The nanobody covered a patch of strands and loops, bordered by a helix, on a peptidase A2 domain-containing protein from the Patescibacteria group. All structures and effects on binding described here came from computational prediction, and none was measured.

Target sequence: MKFPYLKQPNLLNPQQPWISRPIIPIRISHKNNSLNISALIDSGADFCLFHSEIGRRLDIEIEKGKTLKFFGIEGSPINAHLHLVKIQVIDIDHSVTIPIAFTESPGVVAILGQLGFFDNFRIKFEKDRNIIEVTPVKRK

Starting nanobody: QVQLVESGGGLVQAGGSLRLSCAASGSIFGIDYMGWYRQAPGKQRELVAAILKSGSTRYADSVKGRFTLSRDNAKNTVYLQMNSLKPEDTAVYYCNVGRLAAYWGQGTQVTVSS

Predicted complex (target, then binder):
């Protein structure tokens, strides 16, 4: 399935008002609750990392998940709680249950990382063509 | 839960005007901007206009000078005034909030006849 990069406002440079990011639409589910969001594909992230408010909207008891600590590039710790969440990339008839770390860090919204997401999907980035290709891989 | 309600679409003659509204409700986290995207049949969704947290506005070149975006902070509502409409403006218009937790509504259809 091919997705365009999402064009967004460049918050830092008014002379280049737009920036294109590898953000795709996903549906996330926990028990009887679901939510459609946009999430950043980040091959540099070890985990899928979402803001805890997303988890609370799915009625996830955030604090009951396994506690994890991450370190950003600047070395500051990010505390998170791990939960299993079902995800579906929109327009792909394929769902997977993956570990998602939830954090209260205000700089984090929704990041799809190596563990879980890249384990289940082949990603081809063609920024010059404005294409991200997402393909489910078979589980063994 | 965040809810986005788009309204104000419809059928209009070329050269006419429409005003779109997007009301946002619920807890909104990580919001850097609110804005409008549009998608014509068989085309990719494109950014039309955005208003930043600072109040600064951005417009796509194809609509600059014809469309005006404004915000009512008390109502968490953005308005897109679309003037001098052209048939190529025909699309479903979507409201969007924030860069990473961008929730999408159902959209509102705008049809501009020649």
């Amino acid at each position: 399935m091919k997705f365009p990069y999402l064009k967004q406002p460049n918050l830092l440079n008014p002379q280049q008002p737009w920036i294109s990011r590898p953000i795709i639409p996903i549906r996330i589910s926990h028990k009887n609750n679901s939510l459609n969001i946009s999430a950043l594909i980040d091959s540099g992230a070890d985990f899928c990392l979402f803001h805890s408010e997303i988890g609370r909207r799915l009625d996830i008891e955030i604090e009951k998940g396994k506690t994890l600590k991450f370190f950003g590039i600047e070395g500051s710790p990010i505390n998170a709680h791990l939960h299993l969440v079902k995800i579906q990339v929109i327009d792909i008839d394929h769902s997977v249950t993956i570990p998602i770390a939830f954090t209260e860090s205000p700089g984090v919204v929704a990041i799809l990382g190596q563990l879980g997401f890249f384990d289940n999907f082949r990603i081809k980035f063609e920024k010059d063509r404005n294409i991200i290709e997402v393909t489910p891989v078979k589980r063994k | 839960q965040v809810q986005l309600v788009e309204s104000g679409g419809g059928l209009v003659q070329a050269g006419g005007s429409l005003r779109l509204s997007c009301a946002a409700s619920g807890s909104i986290f990580g919001i850097d901007y609110m804005g409008w995207y549009r998608q014509a049949p068989g085309k990719q969704r494109e950014l039309v206009a955005a208003i930043l947290k600072s109040g600064s506005t951005r417009y796509a070149d194809s609509v600059k000078g014809r469309f005006t975006l404004s915000r009512d902070n008390a109502k968490n509502t953005v308005y897109l005034q679309m003037n001098s409409l052209k048939p190529e403006d025909t699309a479903v218009y979507y409201c969007n909030v924030g860069r990473l937790a961008a929730y999408w509504g159902q959209g509102t259809q705008v049809t501009v006849s020649s």

Numbering runs sequentially along each chain rather than following an antibody scheme. Initially, the binder's Tyr33, Tyr37, Leu47 and Leu52 lay along the target's segment from Leu6 to Leu11, while CDR3 met the target's Leu35 and Val109. Each mutant was built on the reference, the best design so far, and replaced it only by improving on it. All mutations were in the binder.

R58Y+R99L+L100F was predicted to destabilize the complex severely. The binder's Arg58 had rested on the target's Pro17 and Trp18, and Leu100 on Val109, while Arg99 had no stable partner. The aromatic replacements may have fitted poorly, but the mutant had no reliable placement from which to assign blame.

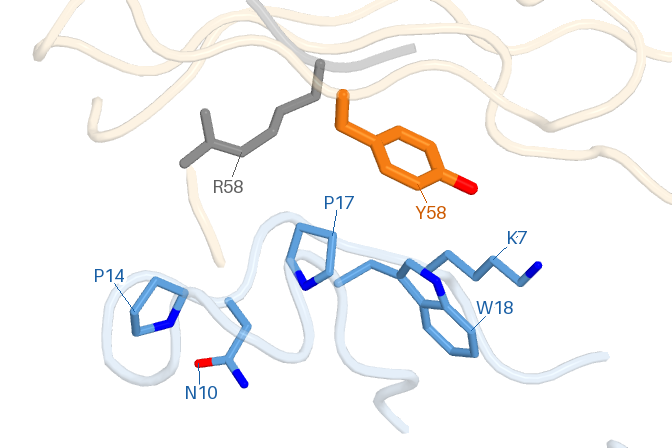
R58Y near the target's Lys7, Asn10, Pro14, Pro17 and Trp18, with the old side chain gray, the new one orange and target residues blue. Here and below, any dashes link polar atoms that lie close in one sampled model; the description keeps to bonds found in a majority of the models.

With Y33G+G98N, the modelled binder fell far short of the reference. Its Tyr33 had hydrogen-bonded to the target's Gln8 and lain against Gln8 and Pro9, while Gly98 only grazed Gln8. Glycine removed both the ring and its hydroxyl, and asparagine added bulk nearby. Either could explain why no dependable binding mode emerged.

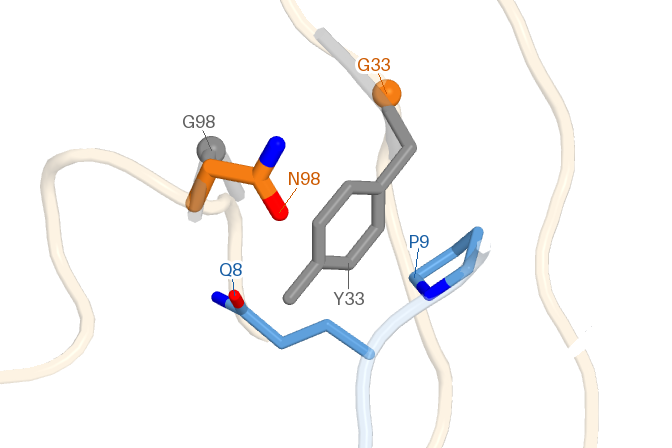
Y33G+G98N laid onto the earlier design's pose, with the target's Gln8 and Pro9.

Predicted affinity following S27R+L100F+Y103R was lower. The binder's Ser27 had only brushed the target's Glu53, but Leu100 and Tyr103 had made nonpolar contacts with Val109 and Leu35. The mutant's position was uncertain; enlarging one of those side chains and charging the other may have spoiled the fit.

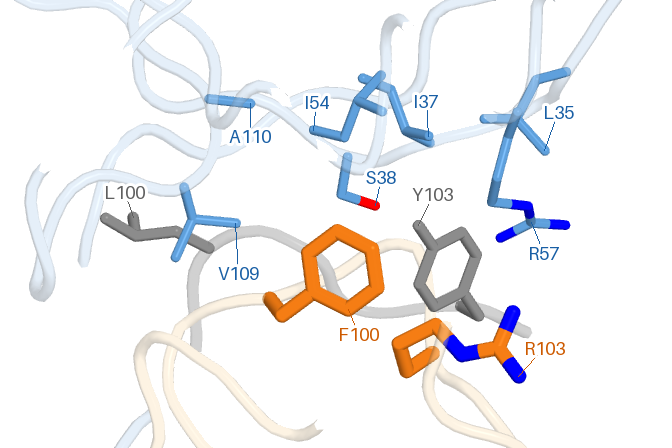
L100F+Y103R among the target's Leu35, Ile37, Ser38, Ile54, Arg57, Val109 and Ala110.

The A102N mutant was expected to associate less readily than the reference. Ala102, in the binder's CDR3, had lightly touched the target's Ile37 and Ser38. With asparagine there, the binder could not be placed with confidence, suggesting that this version of the loop accommodated the larger, polar group poorly.

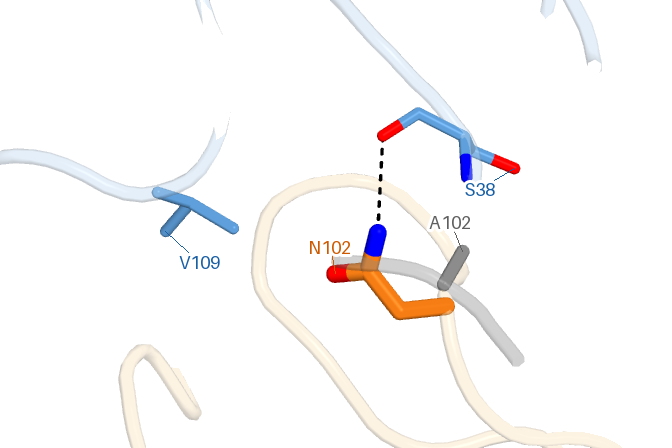
A102N beside the target's Ser38 and Val109.

For predicted binding, I28N was roughly neutral. Neither isoleucine nor asparagine at this CDR1 position held a lasting contact with the target. A backbone hydrogen bond appeared between the binder's Ala102 and the target's Ser38, but the starting design remained the reference.

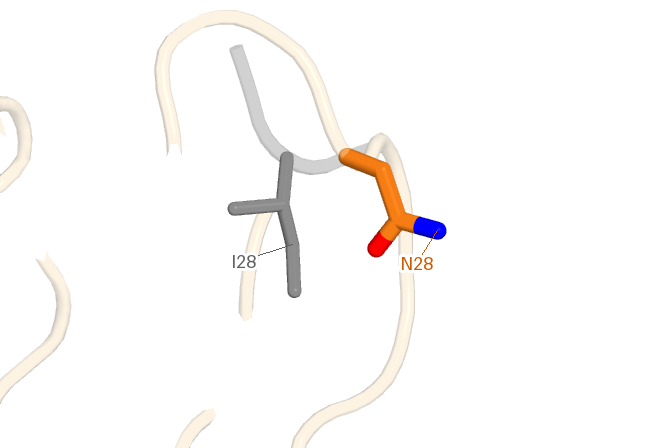
I28N with the old binder laid onto the new pose and no target residue close enough to draw.

I28N+A101G stabilized the modelled complex and became the reference. The binder's Asn28 now hydrogen-bonded to the target's Glu53. Ala101 had leaned on the target's Val109, whereas Gly101 bonded to Ser38 through its backbone. The binder's Arg99 and Leu100 also gained hydrogen bonds to the target's Pro106 and Gln8, respectively, although Leu52 lost contact with Leu11.

Because I28N alone had changed little, the gain pointed to A101G, at least alongside Asn28. Glycine permits backbone angles that alanine disfavors, which may have let CDR3 settle against the target.

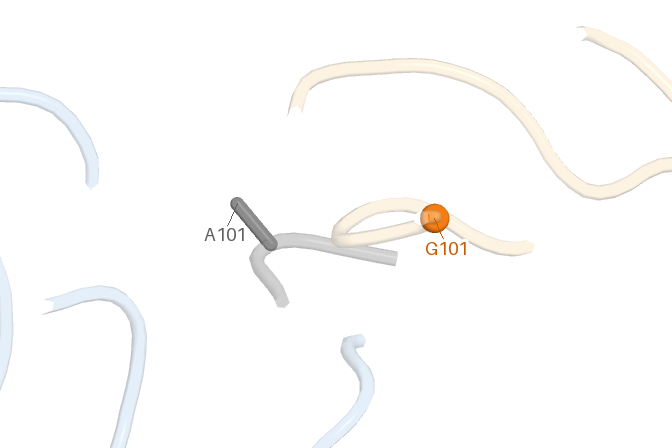
A101G with the old binder laid onto the new pose and no target residue near enough to show.

With A102N on this background, the binder was predicted to outperform the reference, and it took over that role. Asn102 kept alanine's backbone hydrogen bond to the target's Ser38, but the pose shifted. The backbone of the binder's Gln1 and Val2 bonded to the target's Glu53 and Arg57, and Leu47 met Gln8, while the recently gained bonds from Arg99 and Leu100 disappeared.

The same mutation had been unfavorable earlier, so its effect depended on context, perhaps on the flexibility of neighboring Gly101.

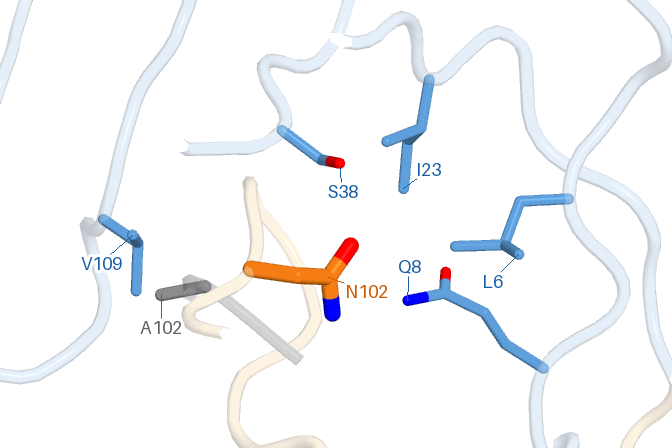
A102N surrounded by the target's Leu6, Gln8, Ile23, Ser38 and Val109.

Computed affinity after F29Y+Y33N+N102D was much lower, and no credible pose remained. The binder's Phe29 had only skimmed the target's Pro106, so the other mutations were likelier causes. Asparagine could not reproduce Tyr33's broad contact with the target's Gln8 and Pro9, and Asp102 put a charge where the binder's backbone had paired with Ser38.

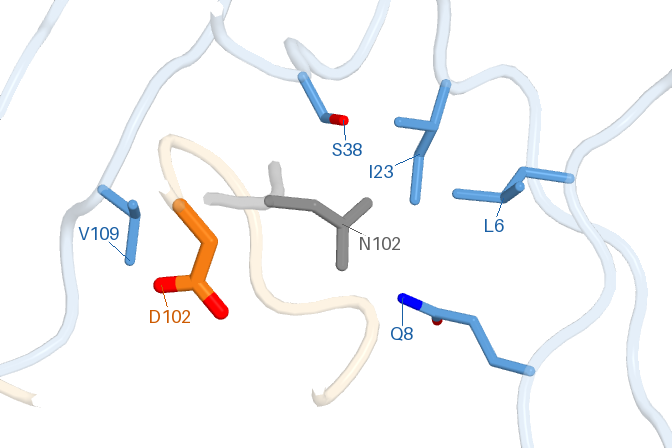
N102D with the target's Leu6, Gln8, Ile23, Ser38 and Val109.

The L52F+Y59K+Y103F mutant was predicted to associate far less readily than the reference. The binder's Phe52 preserved leucine's contacts with the target's Pro9 and Leu11, and position 59 still only grazed Trp18. Tyr103, however, had nestled against the target's Ile54 and Val109, while Phe103 merely brushed Arg57 and Val109.

The binder's Asp32 and Arg99 also left the target's Leu11, though Phe29 gained His51 and Glu53. Looser packing may have contributed, but no single mutation was isolated.

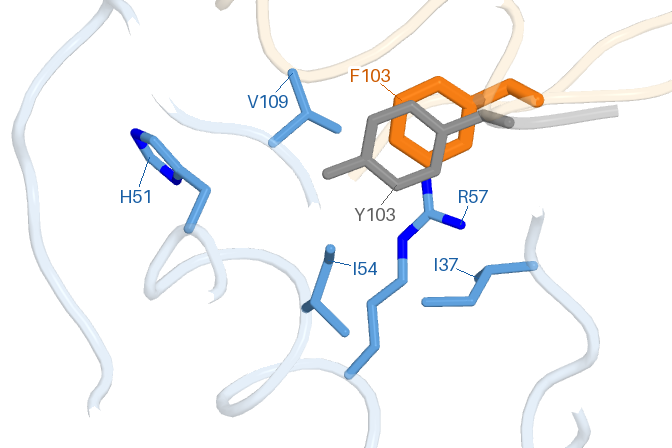
Y103F near the target's Ile37, His51, Ile54, Arg57 and Val109.

L100R+N102H was strongly detrimental to predicted binding. The binder's Leu100 had paired its backbone with the target's Val109 and Ala110 and set its side chain against Ile111. Arg100 lost all of this, making only glancing contact with Gly107 and Val109, while His102 retained the backbone bond to Ser38.

The binder's Trp104 gained packing on the target's Ile37 and Ser38, but Tyr103 left Val109. A long, charged side chain at position 100 plausibly suited this nonpolar stretch poorly.

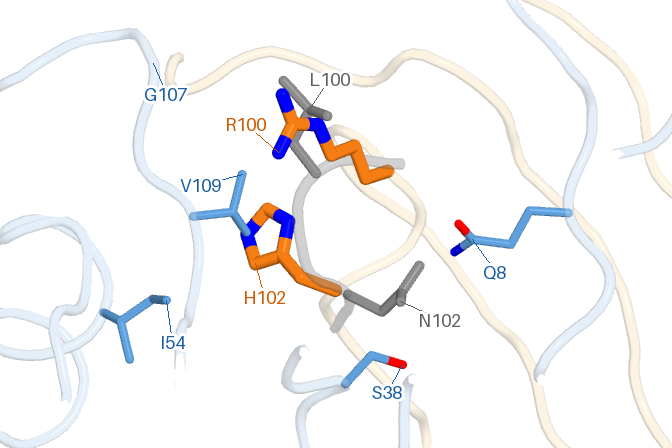
L100R+N102H, with the old binder laid onto the new pose, near the target's Gln8, Ser38, Ile54, Gly107 and Val109.

Y59F+N102W destabilized the predicted complex. The binder's Phe59, like tyrosine, scarcely reached the target's Trp18. Trp102 kept the backbone bond to Ser38 and spread across the target's Ile37, Glu53, Ile54, Arg57 and Val109. Yet the pose shifted, separating the binder's Gln1 and Arg99 from the target's Glu53 and Leu11. The large ring may have won its contacts by displacing others.

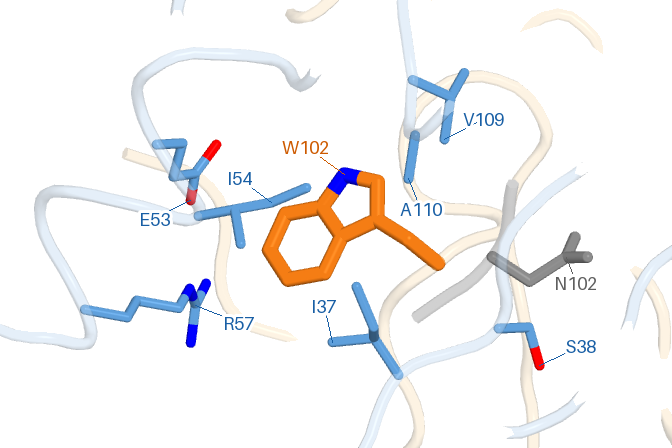
N102W among the target's Ile37, Ser38, Glu53, Ile54, Arg57, Val109 and Ala110.

With Y33I, the modelled binder performed far below the reference and had no trustworthy pose. This single mutation isolated the importance of the binder's Tyr33. Isoleucine is hydrophobic, but it has neither a flat ring to lay against the target's Pro9 nor a hydroxyl to offer Gln8.

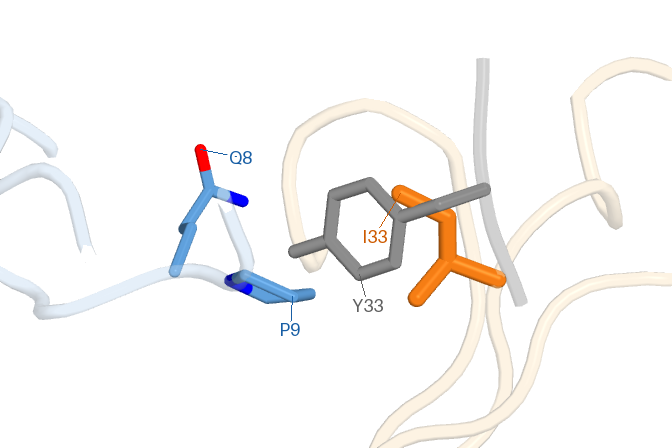
Y33I beside the target's Gln8 and Pro9.

Expected affinity following Y33I+L100I+Y103W was sharply lower, again without a well-defined complex. Isoleucine added branching next to the binder backbone that had paired with the target's Val109 and Ala110, and tryptophan enlarged the ring facing Ile54. Since Y33I alone had been enough to lose the pose, little could be learned about either.

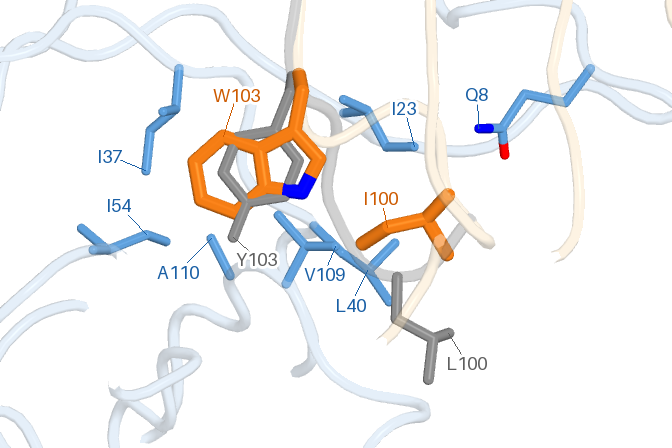
L100I+Y103W laid onto the earlier design's pose, with the target's Gln8, Ile23, Ile37, Leu40, Ile54, Val109 and Ala110.

The Y33R+Y59Q mutant was predicted to associate much less readily, and its placement was unresolved. The binder's Tyr59 had been marginal to the target's Trp18, making Y33R the likelier cause. Arginine can donate hydrogen bonds, but its flexible, charged chain was presumably a poor substitute for a ring on the target's Gln8 and Pro9.

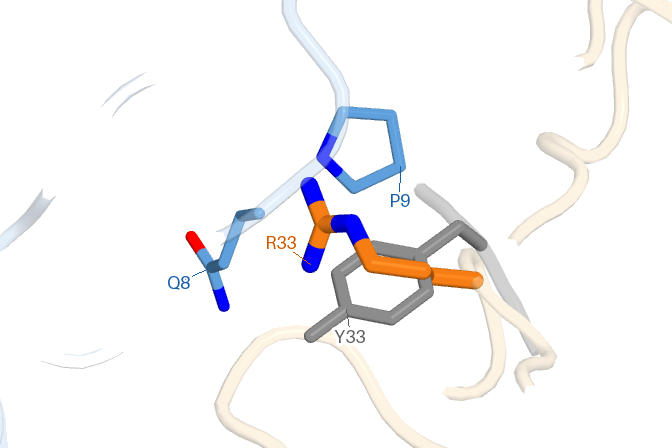
Y33R next to the target's Gln8 and Pro9.

R99L+L100G+N102A was beneficial for predicted binding and became the reference. The binder's Arg99 had touched the target's Leu11 and Arg21, bringing like charges together. Leu99 kept the Leu11 contact without that likely repulsion. Gly100 gave up packing on the target's Ile111 but preserved the backbone bonds to Val109 and Ala110, and Ala102 preserved the one to Ser38.

The binder's Phe29 gained the target's His51 and Val109, and Gly101 bonded to Gln8, while Leu47 left Gln8 and Tyr103 left Val109. Charge relief and a slimmer loop were both plausible benefits, but they could not be separated, and R99L had also appeared in an unfavorable combination.

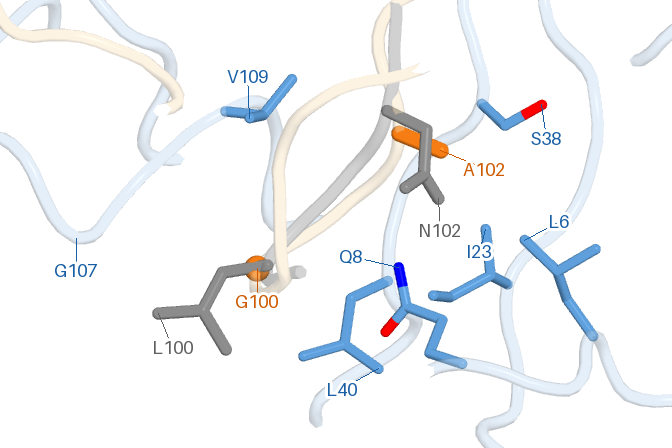
L100G+N102A among the target's Leu6, Gln8, Ile23, Ser38, Leu40, Gly107 and Val109.

This mutant was the best overall, differing from the start by I28N+R99L+L100G+A101G, with position 102 back at alanine. Its predicted binding was far better than the starting design's, although confidence in the interface was only moderate.

Final nanobody: QVQLVESGGGLVQAGGSLRLSCAASGSNFGIDYMGWYRQAPGKQRELVAAILKSGSTRYADSVKGRFTLSRDNAKNTVYLQMNSLKPEDTAVYYCNVGLGGAYWGQGTQVTVSS

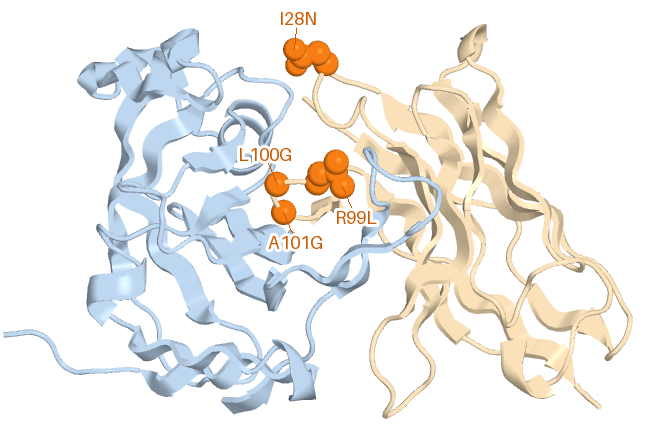
The whole final complex, with the target pale blue, the binder pale orange and side chains that differ from the start as orange spheres.

For this target, the predictions favored a compact CDR3 that bound through its backbone: glycines at binder positions 100 and 101 facing the target's Val109, Ala110 and Gln8, and alanine or, in the right context, asparagine at 102 facing Ser38. They also favored tyrosine at 33 against the target's Pro9, and the best design had uncharged leucine at 99 against Leu11.

Large side chains framed this center. The binder's Tyr103 and Trp104 lay on the target's Ile37 and hydrogen-bonded to Arg57 and Ser38, respectively. Its Phe29 covered the target's His51 and Val109, Tyr37 covered Leu6, and Leu47 and Arg58 met Trp18, while its N-terminal backbone held Glu53 and Arg57. The predictions argued most clearly against replacing Tyr33. More tentatively, because the mutations came in combinations, they disfavored replacing Tyr103, adding bulk or charge at 100 or 102, and keeping a positive charge beside the target's Arg21.